# Shaping a minibinder against a Methylocystis carrier protein

The target is a carrier domain-containing protein from Methylocystis, and the sequence here may be just one domain of it.

Target sequence: MFGAIRQIIESEVQLAVPAAHLTPRANLYDLGLTSFDAIRLLVAVERTFRVELPREALRRETMATMEAIARTVKALRTLEFREVERRLAA

Starting minibinder, 92 residues: SVEEIVKKIIIQHMKNYLRKEAGKDADSPESKRRIKEILELFEDVSPEEVKKELKRLKKNHPEELKEAAKKVAEKNGLTYEEAMKLVLEAVQ

Computed backbone of the complex, before any changes:
Amino acid sequence: MFGAIRQIIESEVQLAVPAAHLTPRANLYDLGLTSFDAIRLLVAVERTFRVELPREALRRETMATMEAIARTVKALRTLEFREVERRLAA
Amino acid sequence: SVEEIVKKIIIQHMKNYLRKEAGKDADSPESKRRIKEILELFEDVSPEEVKKELKRLKKNHPEELKEAAKKVAEKNGLTYEEAMKLVLEAVQ
């Protein structure tokens, strides 16, 4: 998952360090991510991972680190799996 | 002011971008609400961020910048040429 997130960052934004040098906890805003970059990053994450961030996940902190992005995507995929199980059980 | 118009142009471009990503659902109430929420989350931007983004758009996506400028010009009683003049002044 971090490999895909690095690729998105490398292709969508230009930061103070190369995407290959990013650590999971490095704050992207501190490295030059603008508000406009964050919107593009949000869209690219949704497209790549085929998720839609719900209202509670539409926060600046969600795009602040690769770790936060990964946690959000994992949580959304878990909810989708539980929803499919619920439909099949009905 | 010049700064207000230029900011509106960039916000309009981001709206156009988000609508394109929504595709055929862009006009649905749900999509409109979501786009508004996203834009509001990042609305408080500095003049420095606006200038940086304007330079990026002019270099990398000039036709999308022109589309946004046309729309903002219409909404604000400017000609397209007047709006683009402000853009060119802002990037120098």
């Amino acid at each position: 998952m971090f490999g895909a997130i690095r690729q998105i960052i490398e292709s969508e934004v230009q930061l103070a360090v190369p995407a290959a040098h990013l650590t999971p906890r490095a704050n992207l805003y501190d490295l030059g991510l603008t508000s406009f970059d964050a919107i593009r990053l949000l869209v690219a994450v949704e497209r790549t991972f085929r998720v839609e961030l719900p209202r509670e996940a539409l926060r600046r902190e969600t795009m602040a680190t690769m770790e936060a992005i990964a946690r959000t995507v994992k949580a959304l995929r878990t909810l989708e799996f539980r929803e499919v199980e619920r439909r099949l059980a009905a | 002011s010049v700064e207000e118009i230029v900011k509106k142009i960039i916000i309009q471009h981001m709206k156009n971008y988000l609508r394109k990503e929504a595709g055929k659902d862009a006009d649905s109430p749900e999509s409109k609400r979501r786009i508004k929420e996203i834009l509001e989350l990042f609305e408080d931007v500095s003049p420095e961020e606006v200038k940086k983004e304007l330079k990026r758009l002019k270099k990398n996506h000039p036709e999308e910048l022109k589309e946004a400028a046309k729309k903002v010009a219409e909404k604000n009683g400017l000609t397209y040429e007047e709006a683009m003049k402000l853009v060119l002044e802002a990037v120098q």

The site is mostly helical. Target Phe36, Ile39, Val43 and Leu58 form a hydrophobic surface, with target Arg40, Glu46, Arg47, Glu52 and Arg55 offering charged partners. All structures and binding effects here are computed rather than measured, so they may be mistaken.

Each trial mutates the working design, meaning the best so far, and is compared with it. Residues belong to the binder unless marked as the target's.

## 1. Ile38→Tyr

Q: What does Ile38→Tyr do in helix 2?

A: It ranks lower, so Ile38 stays. Isoleucine rests against target Ile39 and Leu58. Tyrosine keeps both, reaches target Leu42 and Val43, and hydrogen-bonds to target Glu46. These gains don't explain the result, though the ring may be awkward to accommodate.

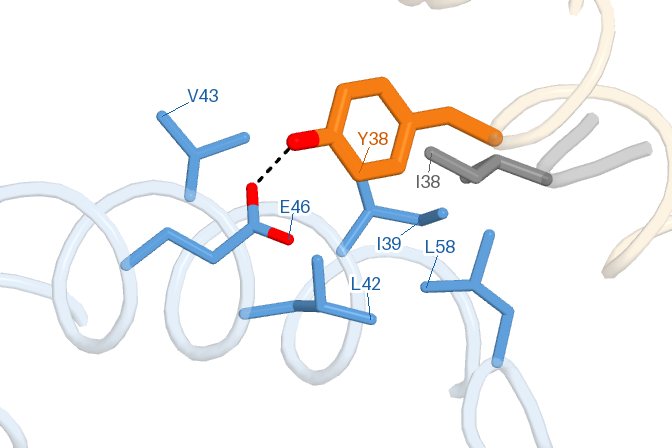
Ile38→Tyr, with the old side chain gray, the new one orange, and target Ile39, Leu42, Val43, Glu46 and Leu58 blue. These views use one predicted model apiece and draw its polar contacts as dashes; the text counts only contacts that most of the models share.

## 2. Glu53→Gln

Q: How does removing a helix 3 charge with Glu53→Gln fare?

A: It comes out ahead in the prediction and becomes the working design. The side chain trades target Phe36 and a salt bridge to target Arg40 for contact with target Thr34. His13 and Tyr17 replace Ile10 and Val45 against target Phe36, a repacking that may outweigh the lost bridge.

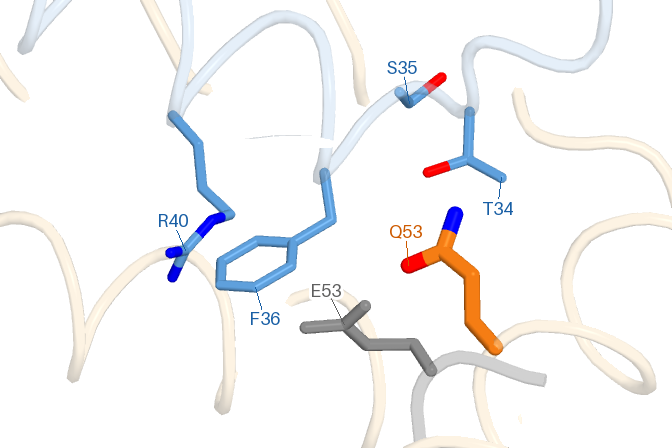
Glu53→Gln beside target Thr34, Ser35, Phe36 and Arg40.

## 3. Ile38→Leu + Gln53→Glu + Lys75→Gln

Q: Where does Ile38→Leu + Gln53→Glu + Lys75→Gln rank?

A: It ranks lower. Leu38 keeps target Leu58 but exchanges target Ile39 for target Leu42. Glu53 regains its salt bridge while sitting near the like-charged target Asp37. Position 75, in helix 4, has no stable target contact either way.

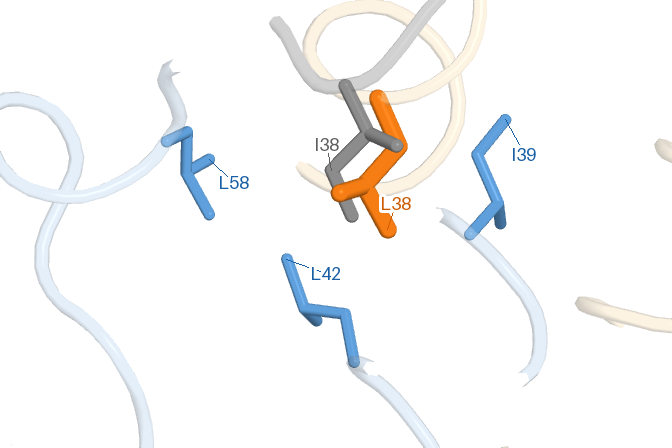
Ile38→Leu with target Ile39, Leu42 and Leu58.

## 4. Leu18→Trp + Leu41→Gln + Phe42→Glu

Q: What follows from Leu18→Trp + Leu41→Gln + Phe42→Glu, across helices 1 and 2?

A: The set is predicted to be severely damaging, and the binder cannot be placed reliably. Leu18 and Phe42 normally cover target Ile39, while Leu41 meets target Leu58. Adding bulk and polarity plausibly disrupts this hydrophobic patch.

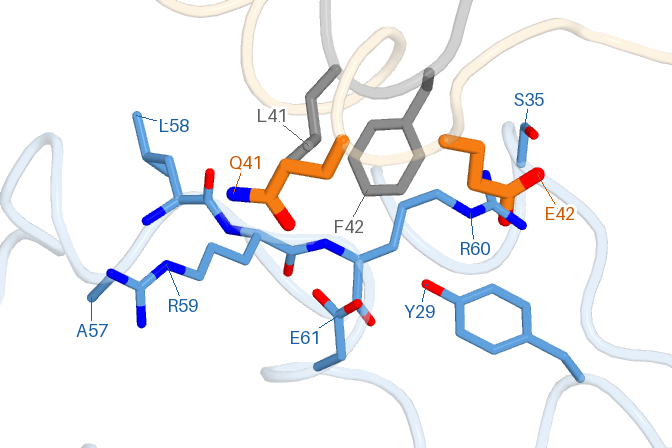
Phe42→Glu + Leu41→Gln, laid onto the working design's pose near target Ser35, Leu58, Arg59 and Arg60.

## 5. Glu21→Trp + Arg34→Ala + Lys52→Arg

Q: How does Glu21→Trp + Arg34→Ala + Lys52→Arg, spanning three helices, compare?

A: It is expected to be a much weaker binder. Trp21 loses the salt bridge to target Arg47. Ala34 gives up bridges to target Glu46 and Glu52 and a hydrogen bond to the target Leu53 backbone. Arg52 only grazes target Gly32 and Thr34, which lysine engages.

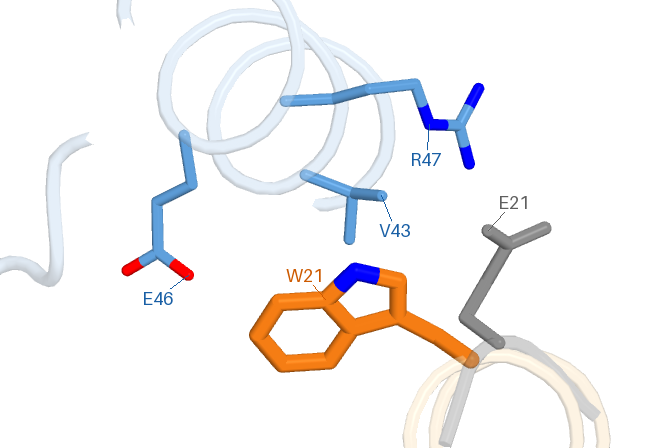
Glu21→Trp near target Val43, Glu46 and Arg47.

## 6. His13→Tyr + Tyr17→Glu + Arg56→Tyr

Q: What happens with His13→Tyr + Tyr17→Glu + Arg56→Tyr?

A: The variant ranks far lower. Both helix 1 positions disengage, taking His13 off target Phe36 and Tyr17 off target Phe36, Ile39, Arg40 and Val43. Tyr56 leans on target Arg40 but forfeits a salt bridge to target Asp37.

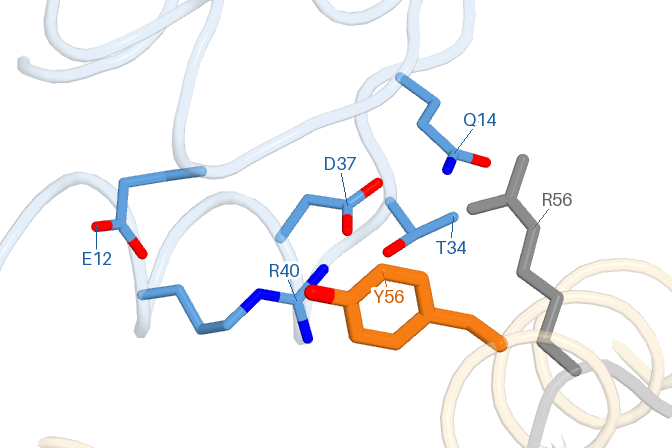
Arg56→Tyr near target Thr34, Asp37 and Arg40.

## 7. Leu18→Gln + Arg34→Gln + Phe42→Asp

Q: What is the effect of Leu18→Gln + Arg34→Gln + Phe42→Asp?

A: It comes out far behind in the prediction, with no dependable binding arrangement. Two hydrophobic partners of target Ile39 turn polar and Arg34's charge disappears, which probably undermines packing and charge pairing together.

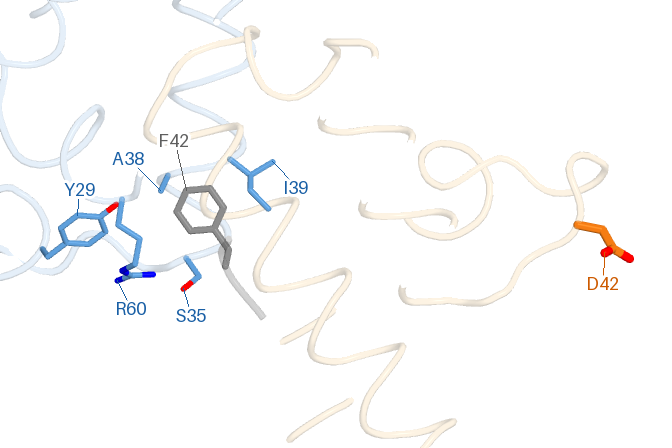
Phe42→Asp, laid onto the working design's pose near target Ser35, Ala38, Ile39 and Arg60.

## 8. His13→Val + Arg34→Leu + Ile38→Trp

Q: How does the more hydrophobic His13→Val + Arg34→Leu + Ile38→Trp fare?

A: It ranks far lower. Val13 still meets target Phe36, and Trp38 adds target Leu42, but leucine cannot replace Arg34's salt bridges. Glu49 also loses its hydrogen bond to the target Ser35 backbone. Extra packing seems a poor substitute for these polar links.

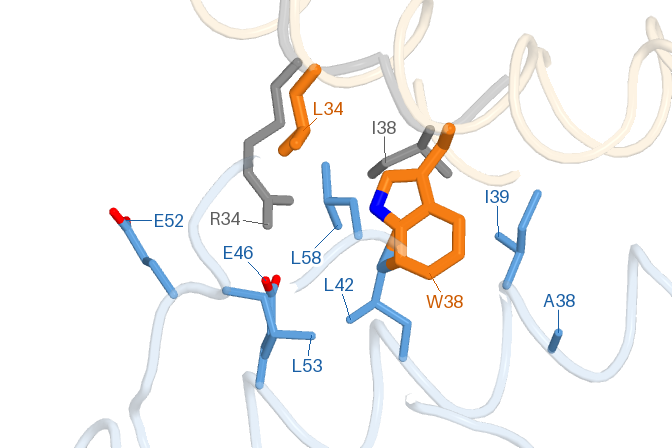
Ile38→Trp + Arg34→Leu with target Ile39, Leu42, Glu46, Glu52 and Leu58.

## 9. Glu37→Asp + Ile38→Leu + Gln53→Glu

Q: Where does Glu37→Asp + Ile38→Leu + Gln53→Glu land?

A: A weaker binder is expected. The shorter Asp37 preserves the salt bridge to target Arg55, while Leu38 again leaves target Ile39 and Glu53 returns to target Arg40. The echo of trial 3 casts suspicion on the shared mutations without separating them.

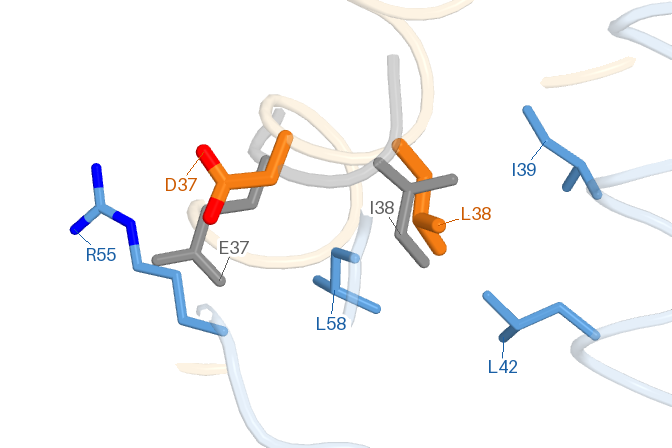
Ile38→Leu + Glu37→Asp with target Ile39, Leu42, Arg55 and Leu58.

## 10. Leu18→Phe + Phe42→Leu + Glu49→Gln

Q: What does Leu18→Phe + Phe42→Leu + Glu49→Gln do?

A: It is predicted to be very damaging. Phe18 adds target Val43, and Leu42 trades target Ala38 and Arg60 for target Phe36. Gln49 keeps hydrogen bonds to target Ser35 but stops nestling against target Thr34 and Ser35. Such modest changes don't readily explain so large a drop.

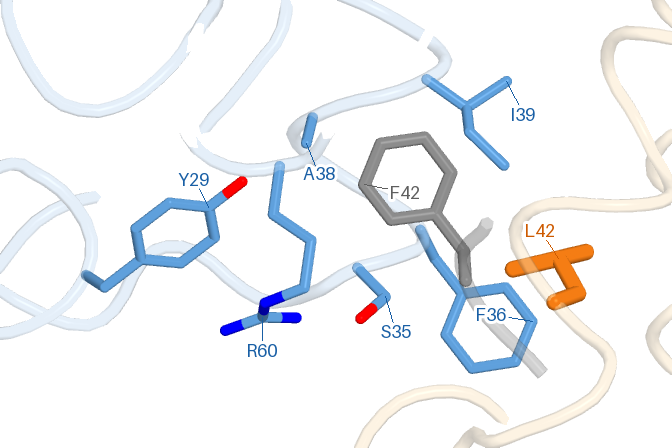
Phe42→Leu among target Ser35, Phe36, Ala38, Ile39 and Arg60.

## 11. Arg34→Gln + Glu49→Asp + Arg56→Tyr

Q: How does Arg34→Gln + Glu49→Asp + Arg56→Tyr compare?

A: It ranks lower. Gln34 hydrogen-bonds to target Glu52 but cannot form salt bridges. Asp49 loses target Ser35, perhaps for lack of reach. Tyr56 exchanges the bridge to target Asp37 for contact with target Phe36 and a hydrogen bond to target Arg40.

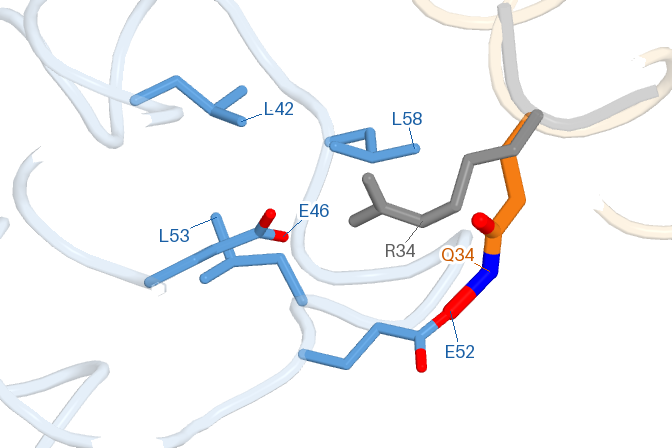
Arg34→Gln near target Glu46, Glu52 and Leu53.

## 12. Met14→Glu + Tyr17→Gln + Arg34→Tyr

Q: What comes of Met14→Glu + Tyr17→Gln + Arg34→Tyr?

A: The variant is expected to be a far weaker binder, and its placement is uncertain. Met14 and Tyr17 normally cover target Phe36 and Ile39. Polar replacements likely suit that surface poorly, while Tyr34 lacks the charge to pair with the target's glutamates.

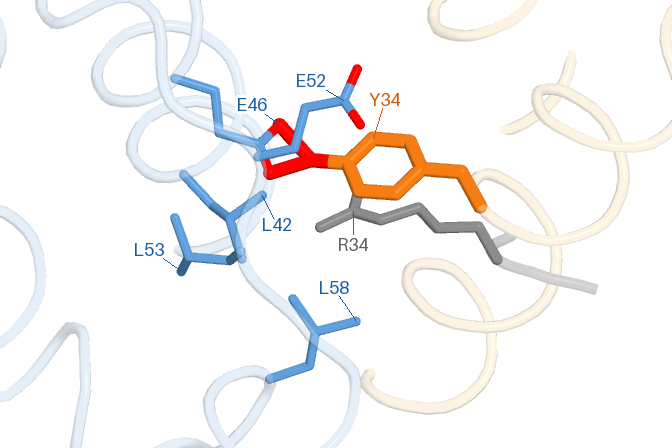
Arg34→Tyr with target Glu46, Glu52 and Leu53.

## 13. Glu37→Asp + Phe42→Leu + Gln53→Glu

Q: Where does Glu37→Asp + Phe42→Leu + Gln53→Glu rank?

A: It ranks higher, and all three mutations carry forward. Leu42 leaves target Ala38 and Arg60 to join Ile10, Val45 and Glu53 around target Phe36. Binder Asp37 holds target Arg55, and Glu53 bridges to target Arg40. Each mutation also appears in a lower-ranked variant, so the losses in trials 9 and 10 may stem from the accompanying changes.

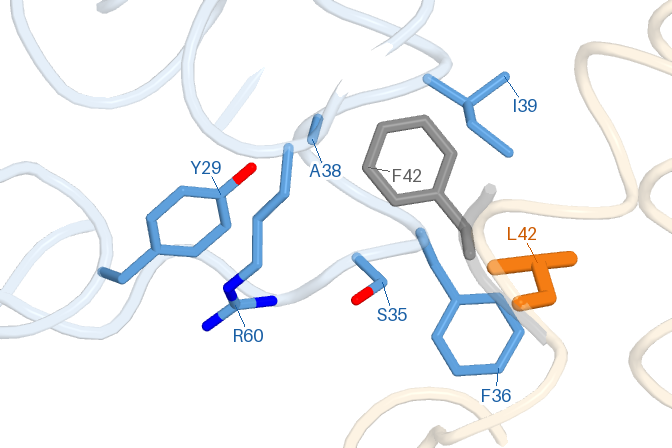
Phe42→Leu beside target Ser35, Phe36, Ala38, Ile39 and Arg60.

## 14. Ile11→Val

Q: What does trimming helix 1 with Ile11→Val do?

A: It is predicted to be tolerated, ranking about the same, and is not kept. Neither side chain makes lasting contact with the target.

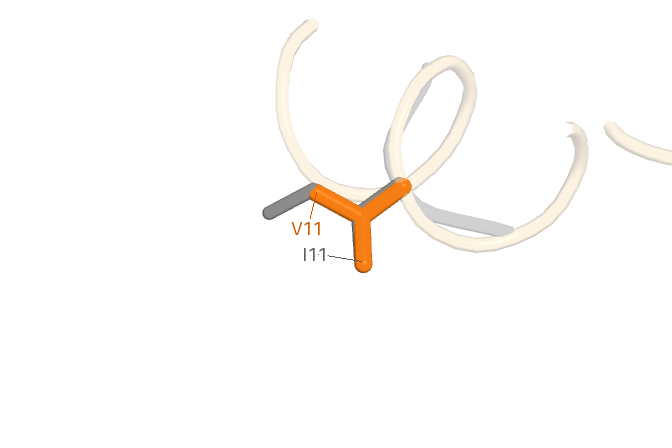
Ile11→Val, with no target residue close enough to draw.

## 15. Leu42→Arg + Glu49→Lys + Arg56→Ser

Q: How does Leu42→Arg + Glu49→Lys + Arg56→Ser fare?

A: It comes out far behind in the prediction, and the binder shifts position. Arg42 abandons target Phe36 and Ile39, Lys49 loses target Thr34 and Ser35, and Ser56 leaves target Arg40. Putting charge into a hydrophobic contact and reversing Glu49's charge may both contribute.

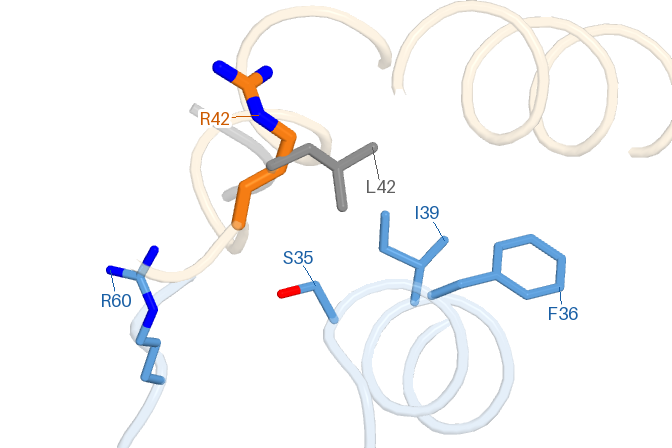
Leu42→Arg near target Ser35, Phe36, Ile39 and Arg60.

## 16. Ala22→Phe

Q: What does adding a ring to helix 1 with Ala22→Phe do?

A: The ranking is essentially unchanged, so Ala22 stays. Neither residue engages the target steadily, and Arg56's lost packing against target Arg40 appears to matter little.

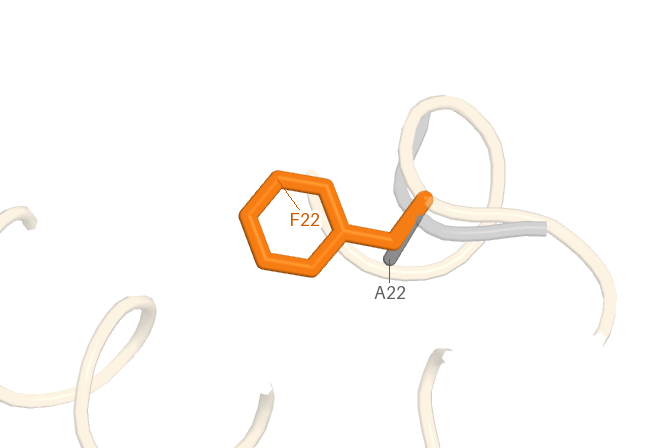
Ala22→Phe, with no target residue close enough to draw.

## 17. Ile10→Ala + Ile11→Val + Val45→Ala

Q: How do the smaller side chains of Ile10→Ala + Ile11→Val + Val45→Ala compare?

A: They are predicted to be advantageous and enter the working design. Ala10 in helix 1 and Ala45 in a loop still touch target Phe36, while Val11 brushes it and Val50 joins in. The ring may have more room to settle. Ile11→Val alone is neutral, which points to the alanines or the combination.

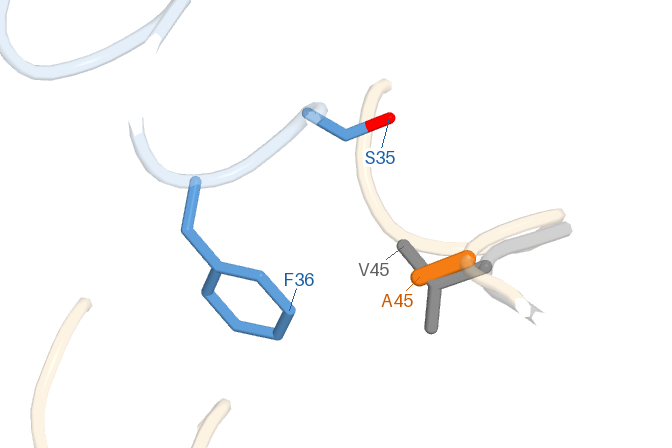
Val45→Ala beside target Ser35 and Phe36.

## 18. Tyr17→Val + Ser46→Thr + Lys58→Ala

Q: What happens with Tyr17→Val + Ser46→Thr + Lys58→Ala?

A: The variant ranks about level and is not kept. Val17 loses target Arg40 and Val43, suggesting those tyrosine contacts are dispensable here. Positions 46, in the loop, and 58, in helix 3, have no stable target contact before or after.

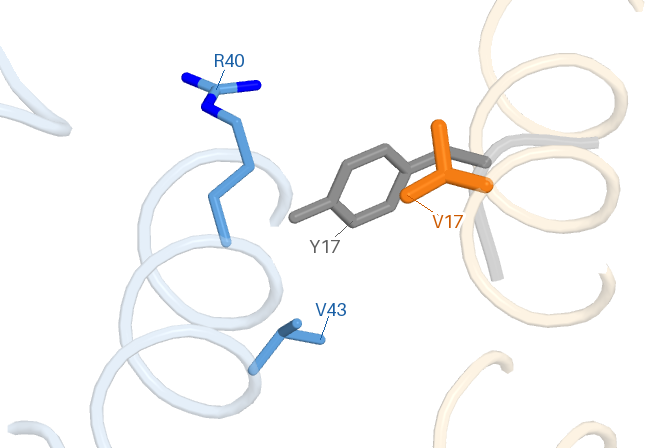
Tyr17→Val near target Arg40 and Val43.

## What this target wants from a binder

The best design comes from trial 17 and ranks far higher than the start. It carries Ile10→Ala + Ile11→Val + Glu37→Asp + Phe42→Leu + Val45→Ala, with position 53 back at glutamate.

Final sequence: SVEEIVKKIAVQHMKNYLRKEAGKDADSPESKRRIKDILELLEDASPEEVKKELKRLKKNHPEELKEAAKKVAEKNGLTYEEAMKLVLEAVQ

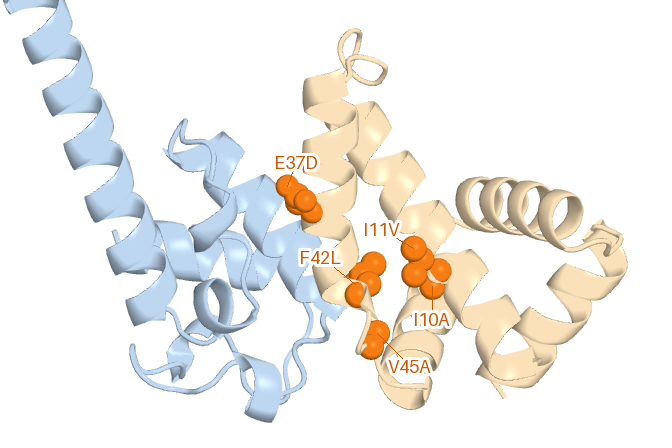
The final complex, with the target pale blue, the binder pale orange and side chains that differ from the start as orange spheres.

The predictions favor a hydrophobic center of modest bulk. Small Ala10 and Ala45 surround target Phe36 along with Met14, Leu42 and Val50. Met14, Leu18, Ile38, Leu41 and Leu42 cover target Ile39.

Around that center, they favor matched polar partners: Arg34 for target Glu46 and Glu52, Glu21 for target Arg47, an acid at position 37 for target Arg55, and Glu49 for target Ser35. The preference at position 53 appears to depend on context.

They disfavor tyrosine at position 38, along with every combination tried that replaces Leu18, Arg34, Ile38 or Glu49, or puts a charge at position 42. Those mutations come in groups, so their individual costs remain uncertain.